# Fitting a minibinder to a putative glycosyl hydrolase

A proline in one of the target's helices stood out at this site, with five side chains of the starting binder gathered around it. The target was a putative glycosyl hydrolase from Bacillota, possibly a single domain of it, and the binder was a 76-residue helical miniprotein. All structures and outcomes here were computed, not measured.

Target sequence: MVTNRDCPPNTKAYVIKAGDTLYELAQQFDTTVPAIIGANPNLDPDNLQVDQKICIPLQERYPSCPEGNYYKIKTGDTLYEIAQRYNISVADLKEANQRVDPQNLKVGEIICIPLATPPVECPEDSITYEVKRGDTFYSIAREYEITVDQLREANPNINPNALLIGQILCIPQD

Starting binder: SRLLEEMLRFLIERGERAMASVLRMIYEGARRGEFDERMFRDFVRVMAERLEDPEDLEKFMELARRMYRLLRELSQ

Computed backbone of the complex, before any changes:
Amino acid sequence: MVTNRDCPPNTKAYVIKAGDTLYELAQQFDTTVPAIIGANPNLDPDNLQVDQKICIPLQERYPSCPEGNYYKIKTGDTLYEIAQRYNISVADLKEANQRVDPQNLKVGEIICIPLATPPVECPEDSITYEVKRGDTFYSIAREYEITVDQLREANPNINPNALLIGQILCIPQD
Amino acid sequence: SRLLEEMLRFLIERGERAMASVLRMIYEGARRGEFDERMFRDFVRVMAERLEDPEDLEKFMELARRMYRLLRELSQ
């Protein structure tokens, strides 16, 4: 089926010319190759045909997502509640996710949870520990033979129930 | 890299040859000190939107977090 309007919203139609590559088109339209592939589900990047019509995504800014802490929006989430849970500012959460409308979160949408800035600096008499997948305050406290309360007191700005991979904890060495 | 091979295999087994080529391009750039974070974020977003099986999505997101750290280290 051929129509004059084949492209979804937030994309623009482009007709492939001889010598085009997705890499060059991504640069030309200030987007990325994976974004172009995502907007064109049947596209074969290695076999672009002259006169083939593709959809080029409009520019979106995607600030870095430190440590890749991605979060899938669930029913009932708000950015404000997510920011509170991870003890980050709503402004930082919005800055990391500029394409997201805080008043219209879509269930299933992927967002980035940024680490707090500036990075934590632990006292010299503490061990610096980087949170890994599967860690809890309990497992970390047990490994270092301290109580969860001692770990919590050493890290007052970290929510034990919302740890981020790559987050820095200070382990007291009493 | 074992992580790169694991992630490429994950993608190819699911018919994502184009996205596997993208990941390889990002990896080679990072090795040269040119980690394209914007491209990697789009790669993750597009794959997360295309993966329908919740177990595949969970596995992919875990691999993506590890890959991000590796790419950052390689580019330093």

That proline, target Pro34, met Met19 and Val22 from the binder's helix 2 and Met39, Asp42 and Phe43 from helix 3. Farther along, helix 3 reached target Tyr70 and Ile110, both in strands, while helix 4 lay against the target loop around Glu67.

## Trial 1

M19V and R38A together gave a large predicted loss against the starting design, and the variant could not be placed with confidence. Binder Met19 had rested on target Pro34 and Ile37. Binder Arg38 had held target Asp30 by a salt bridge and a hydrogen bond to its backbone, while lying along Thr31 and Thr32. Shortening both side chains probably undermined this patch, though their effects could not be separated.

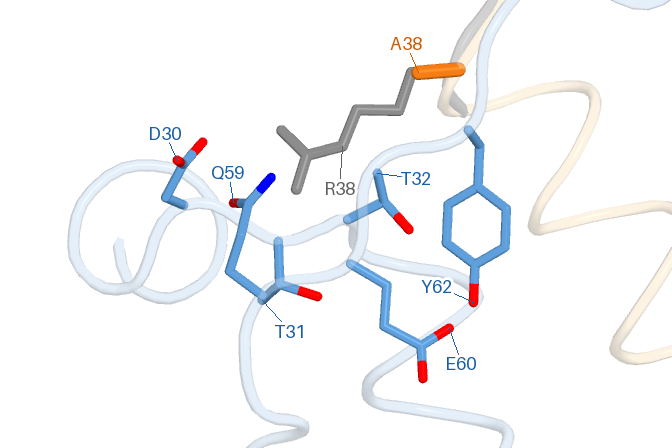
R38A, laid onto the earlier pose near target Asp30, Thr31 and Thr32, with the old side chain gray, the new one orange and target residues blue. The close-ups each come from a single predicted structure, whose polar contacts are dashed; only those that persist from model to model count as bonds in the text.

## Trial 2

P54E, M61Q and A64Y, all in helix 4, came out ahead in the prediction and became the running best. Binder Gln61 gave up methionine's contact with target Tyr70, but the new Tyr64 reached that ring where alanine had not. Position 54 stayed clear of the target. Elsewhere, binder Arg38 settled against target Asp30, and binder Arg41 lost a hydrogen bond to target Asn97. Aromatic packing was a plausible source of the gain, although no mutation was tested alone.

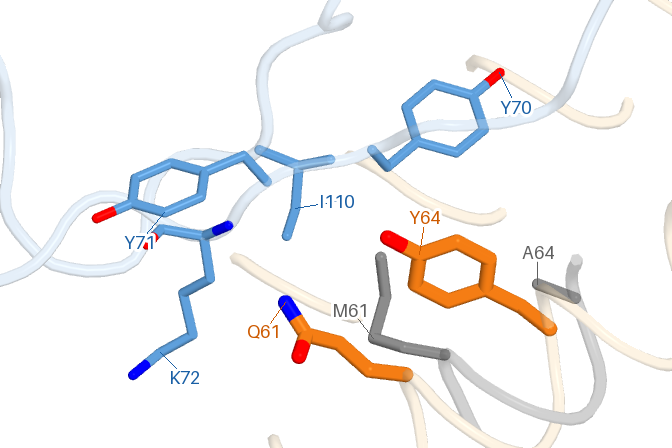
M61Q and A64Y beside target Tyr70, Tyr71, Lys72 and Ile110.

## Trial 3

The pair Q61L and R69P was predicted to be tolerated, with no real change, and was not kept. Neither position held a steady target contact in the running best or the variant. That may explain why even proline, usually awkward in a helix, made no apparent difference.

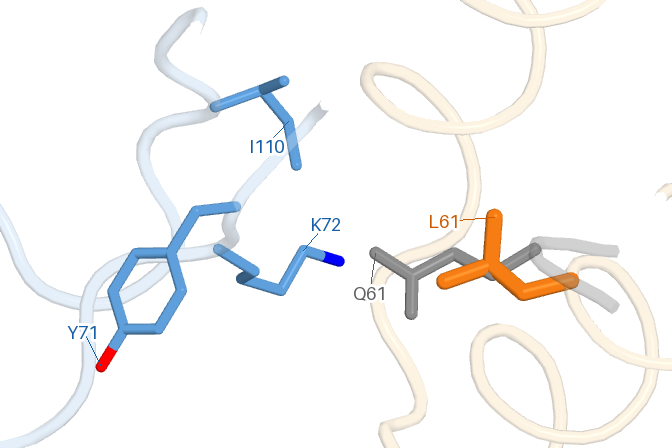
Q61L with target Tyr71, Lys72 and Ile110.

## Trial 4

Y64L with R65F left predicted binding about level, so the running best stood. Binder Leu64 only grazed target Tyr70, and position 65 traded a faint contact with target Gly68 for one with Arg133. A new hydrogen bond from binder Arg50 to the backbone of target Ile37 may have offset the reduced packing.

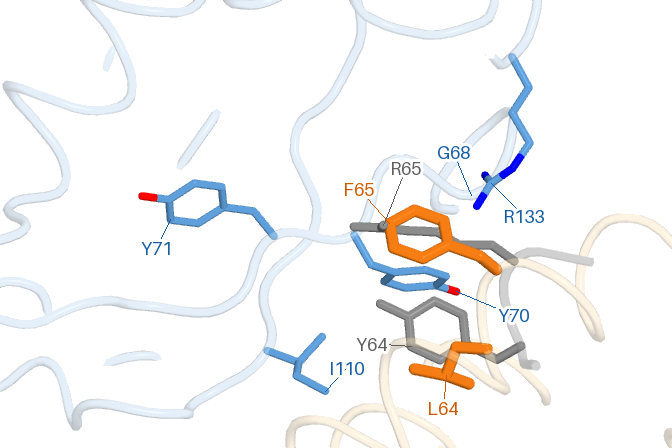
R65F and Y64L with target Gly68, Tyr70 and Arg133.

## Trial 5

R45K and E54L were predicted to weaken binding and were dropped. Binder Arg45 had lain against target Tyr62, whereas lysine found no lasting partner, perhaps because it lacks the flat guanidinium group that suits an aromatic face. Binder Arg38 also lost its packing against target Asp30. Position 54 made no steady contact either way, though an indirect effect remained possible.

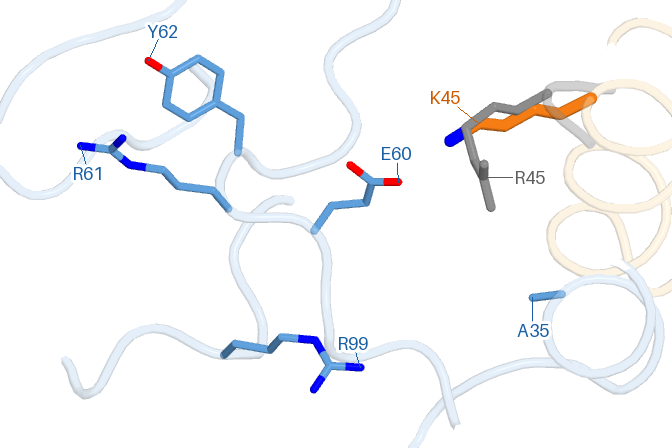
R45K among target Glu60, Arg61, Tyr62 and Arg99.

## Trial 6

M25Y and A48M brought a predicted gain, and both were carried forward. The binder shifted its pose, and its Tyr25 in helix 2 met target Tyr23, which methionine had not engaged. In helix 3, Ala48 had touched only target Ile110; Met48 covered both Ile110 and Tyr70, and its backbone hydrogen-bonded to target Lys72. The longer, flexible side chain seemed to fill out this hydrophobic surface, but either mutation could have contributed.

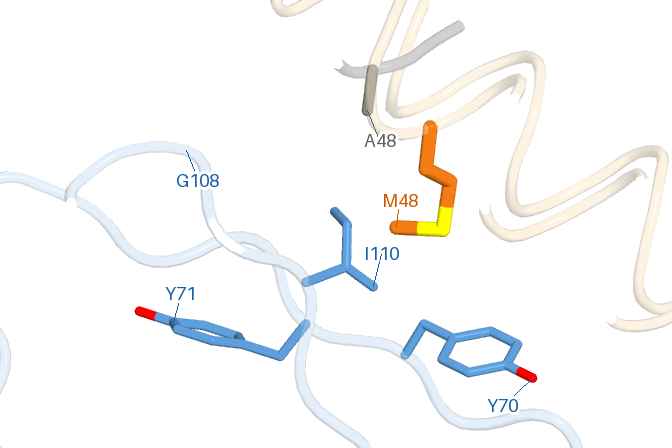
A48M with target Tyr70, Tyr71 and Ile110.

## Trial 7

With Y25M and Q61P, the prediction hardly moved, and the running best was retained. The restored binder Met25 just brushed target Tyr23, and Pro61 lost the hydrogen bond that Gln61 now made to the backbone of target Tyr70. Neither contact appeared essential, which indirectly pointed to Met48 as the larger contributor in trial 6.

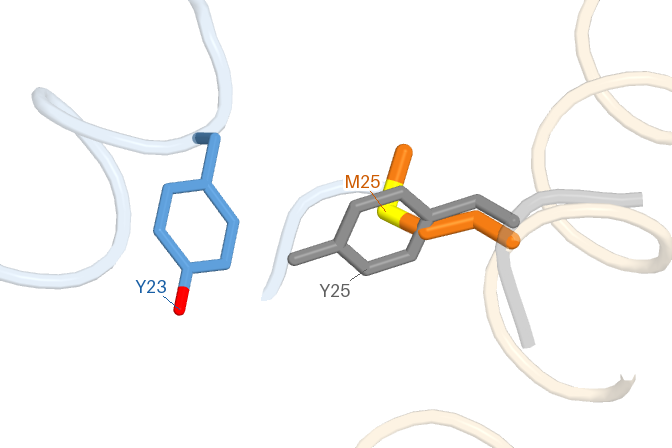
Y25M beside target Tyr23.

## Trial 8

The variant carrying V46H and Y64L came out behind in the prediction and was set aside. Binder Val46 had fitted against target Gly38, while the bulkier, more polar histidine only skimmed Pro34, Ile37 and Gly38. Binder Leu64 lost tyrosine's packing and hydrogen bond at the backbone of target Gly68. Binder Phe43 also left target Pro34, although binder Val22 and Arg38 gained contacts. Y64L had been tolerated in trial 4, but before the pose shifted, so histidine could not take all the blame.

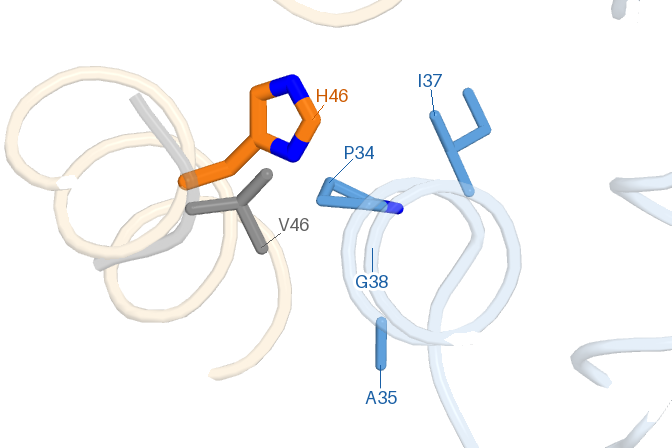
V46H facing target Pro34, Ile37 and Gly38.

## Trial 9

M48Q, E58T and Y64Q were predicted to diminish binding, and none was kept. The binder's new glutamines held none of the contacts of Met48 and Tyr64, and position 58 remained off the interface. As the pose moved, binder Glu49 left target Ile110, the backbone of binder Leu51 released target Lys72, and binder Glu54 lost its salt bridge to target Lys74. Glutamine is about as long as methionine but was probably too polar for the surface formed by target Tyr70 and Ile110.

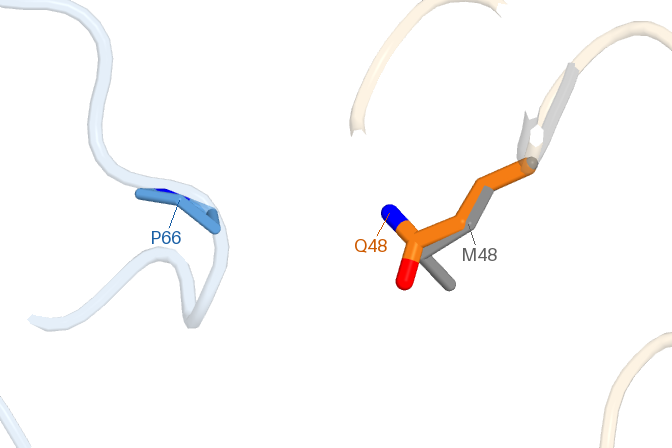
M48Q, with the old binder laid onto the new pose and target Pro66 drawn.

## Trial 10

A predicted loss followed R38Y and M48I, leaving the running best in place. Binder Tyr38 made only glancing contact with target Thr32 and had no charge to replace arginine's salt bridge to target Asp30. Binder Ile48 had no steady contact, and the bridge from binder Glu54 to target Lys74 disappeared. Helix 3 seemed to have loosened at both ends.

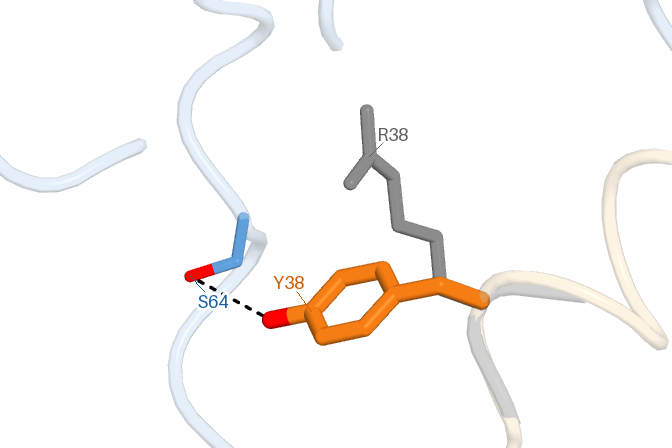
R38Y, with the old binder laid onto the new pose and target Ser64 drawn.

## Trial 11

Two adjacent tryptophans, M48W and E49W, were predicted to be damaging and were discarded. Binder Trp49 still touched target Ile110, but Trp48 kept none of methionine's contacts. The pose changed, parting binder Leu51 and Leu57 from target Lys72 and binder Glu54 from target Lys74. The two rings were probably too bulky to let this end of the helix sit close.

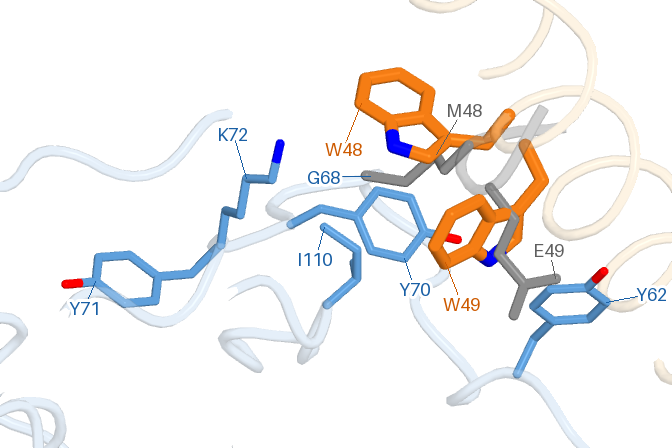
E49W and M48W with target Tyr62, Tyr70, Lys72 and Ile110.

## Trial 12

S21Q, D42E and M48I fell behind the running best in the prediction and went no further. Binder Gln21 gained a hydrogen bond to target Asp46. However, lengthening binder Asp42 to glutamate removed its hydrogen bond to target Thr32 and its contact with Pro34, and put a negative charge near target Glu60. The salt bridge to target Lys74 went too. Binder Ile48 preserved methionine's contacts this time, so charge repulsion was a reasonable, if unproven, explanation.

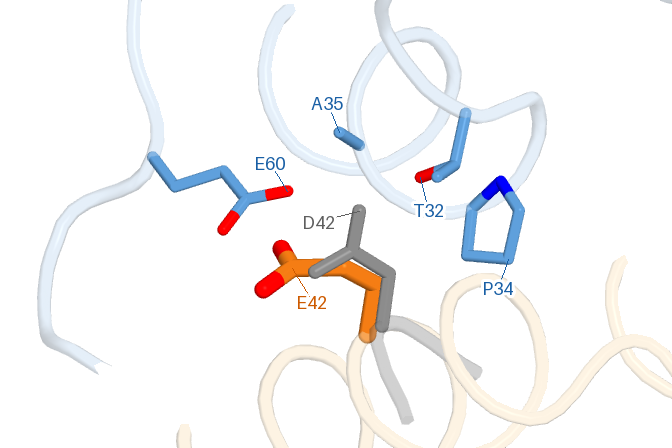
D42E with target Thr32, Pro34, Ala35 and Glu60.

## Trial 13

M39E combined with Q61P was predicted to weaken binding severely and was rejected. No reliable pose emerged. Binder Met39 had nestled among target Tyr23, Thr32 and Pro34, where burying a carboxylate would likely be costly. Binder Gln61 had bonded to the backbone of target Tyr70, but its replacement by proline had been tolerated in trial 7, making M39E the likelier cause.

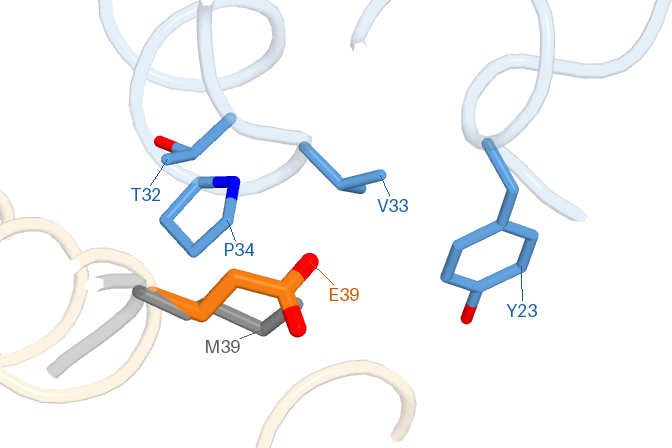
M39E among target Tyr23, Thr32, Val33 and Pro34.

## Trial 14

Y25R and D42N proved roughly neutral in the prediction and were not adopted. Binder Arg25 lay against target Tyr23, as tyrosine had. Binder Asn42 lost contact with target Pro34 but stayed against Thr32, and its hydrogen bond switched from Thr32 to Glu60. Set beside trial 12, this suggested that a short polar side chain mattered more at position 42 than a negative charge.

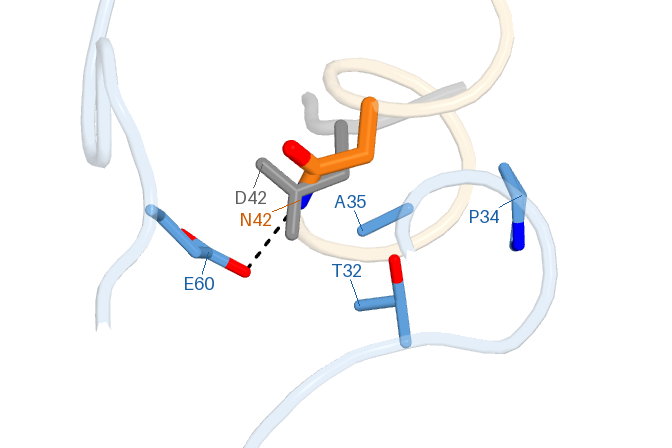
D42N with target Thr32, Pro34, Ala35 and Glu60.

## Trial 15

S21Y and R45I were predicted to boost binding, and the variant became the running best. Binder Arg45 had been pairing with target Glu60 and touching Ile110. Isoleucine instead contacted target Tyr62, Tyr70 and Ile110, a cluster well suited to a branched hydrocarbon, while binder Arg41 took over the salt bridge to Glu60. Binder Val22 also gained target Val33, and binder Arg38 bonded to the backbone of target Thr31. Since binder Tyr21 only brushed target Tyr23, Ile45 seemed the likelier contributor, though it was not tested alone.

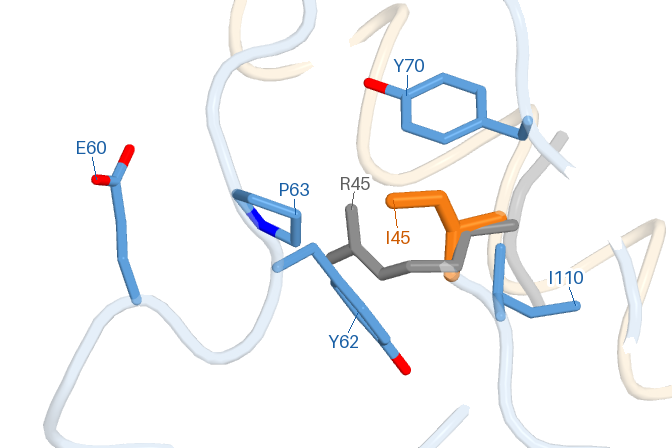
R45I with target Glu60, Tyr62, Tyr70 and Ile110.

## Trial 16

Y25W and F43Y were predicted to be tolerated without advantage, so the running best was unchanged. Binder Trp25 stayed on target Tyr23, and binder Tyr43 on target Pro34. The contacts just gained by binder Val22 and Arg38 lapsed, as did that of binder Asp42 with target Pro34, at no evident net cost. The larger rings apparently did much the same job as the old ones.

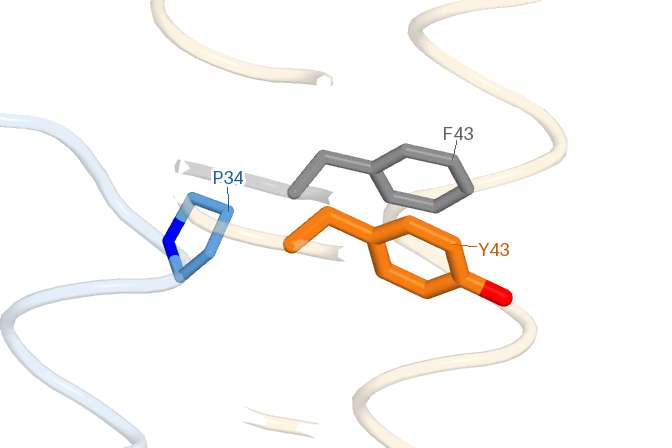
F43Y beside target Pro34.

## What this target wanted

The best design came from trial 15 and carried S21Y, M25Y, R45I, A48M, P54E, M61Q and A64Y. It came out far ahead of the start in the prediction, with a confidently modelled interface.

Final binder: SRLLEEMLRFLIERGERAMAYVLRYIYEGARRGEFDERMFRDFVIVMMERLEDEEDLEKFQELYRRMYRLLRELSQ

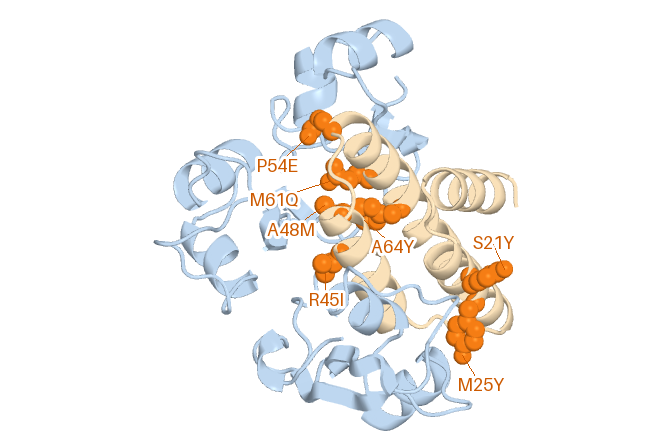
The final complex, with the target pale blue, the binder pale orange and side chains that differ from the start as orange spheres.

The predictions favored a binder whose helix 3 spanned two hydrophobic patches. Around target Pro34, they favored nonpolar side chains at binder positions 19, 22 and 39, an aromatic ring at 43, and a compact Val46 against target Gly38. At the rim, binder Arg38 paired with target Asp30, and a short aspartate or asparagine at 42 suited target Thr32.

On the second patch, target Tyr62, Tyr70 and Ile110, they favored medium-sized hydrophobic residues, binder Ile45 and Met48. These were flanked by backbone hydrogen bonds to target Lys72, by binder Glu54 pairing with target Lys74, and by binder Tyr64 against target Gly68 and Tyr70. Binder positions 25 and 61 were more forgiving.

Because mutations always came in groups, the warnings remained inferences. The predictions argued against trimming binder positions 19 and 38 together, giving up Arg38, placing glutamate at 39 or 42, lysine at 45 or histidine at 46, and making position 48 polar or very bulky.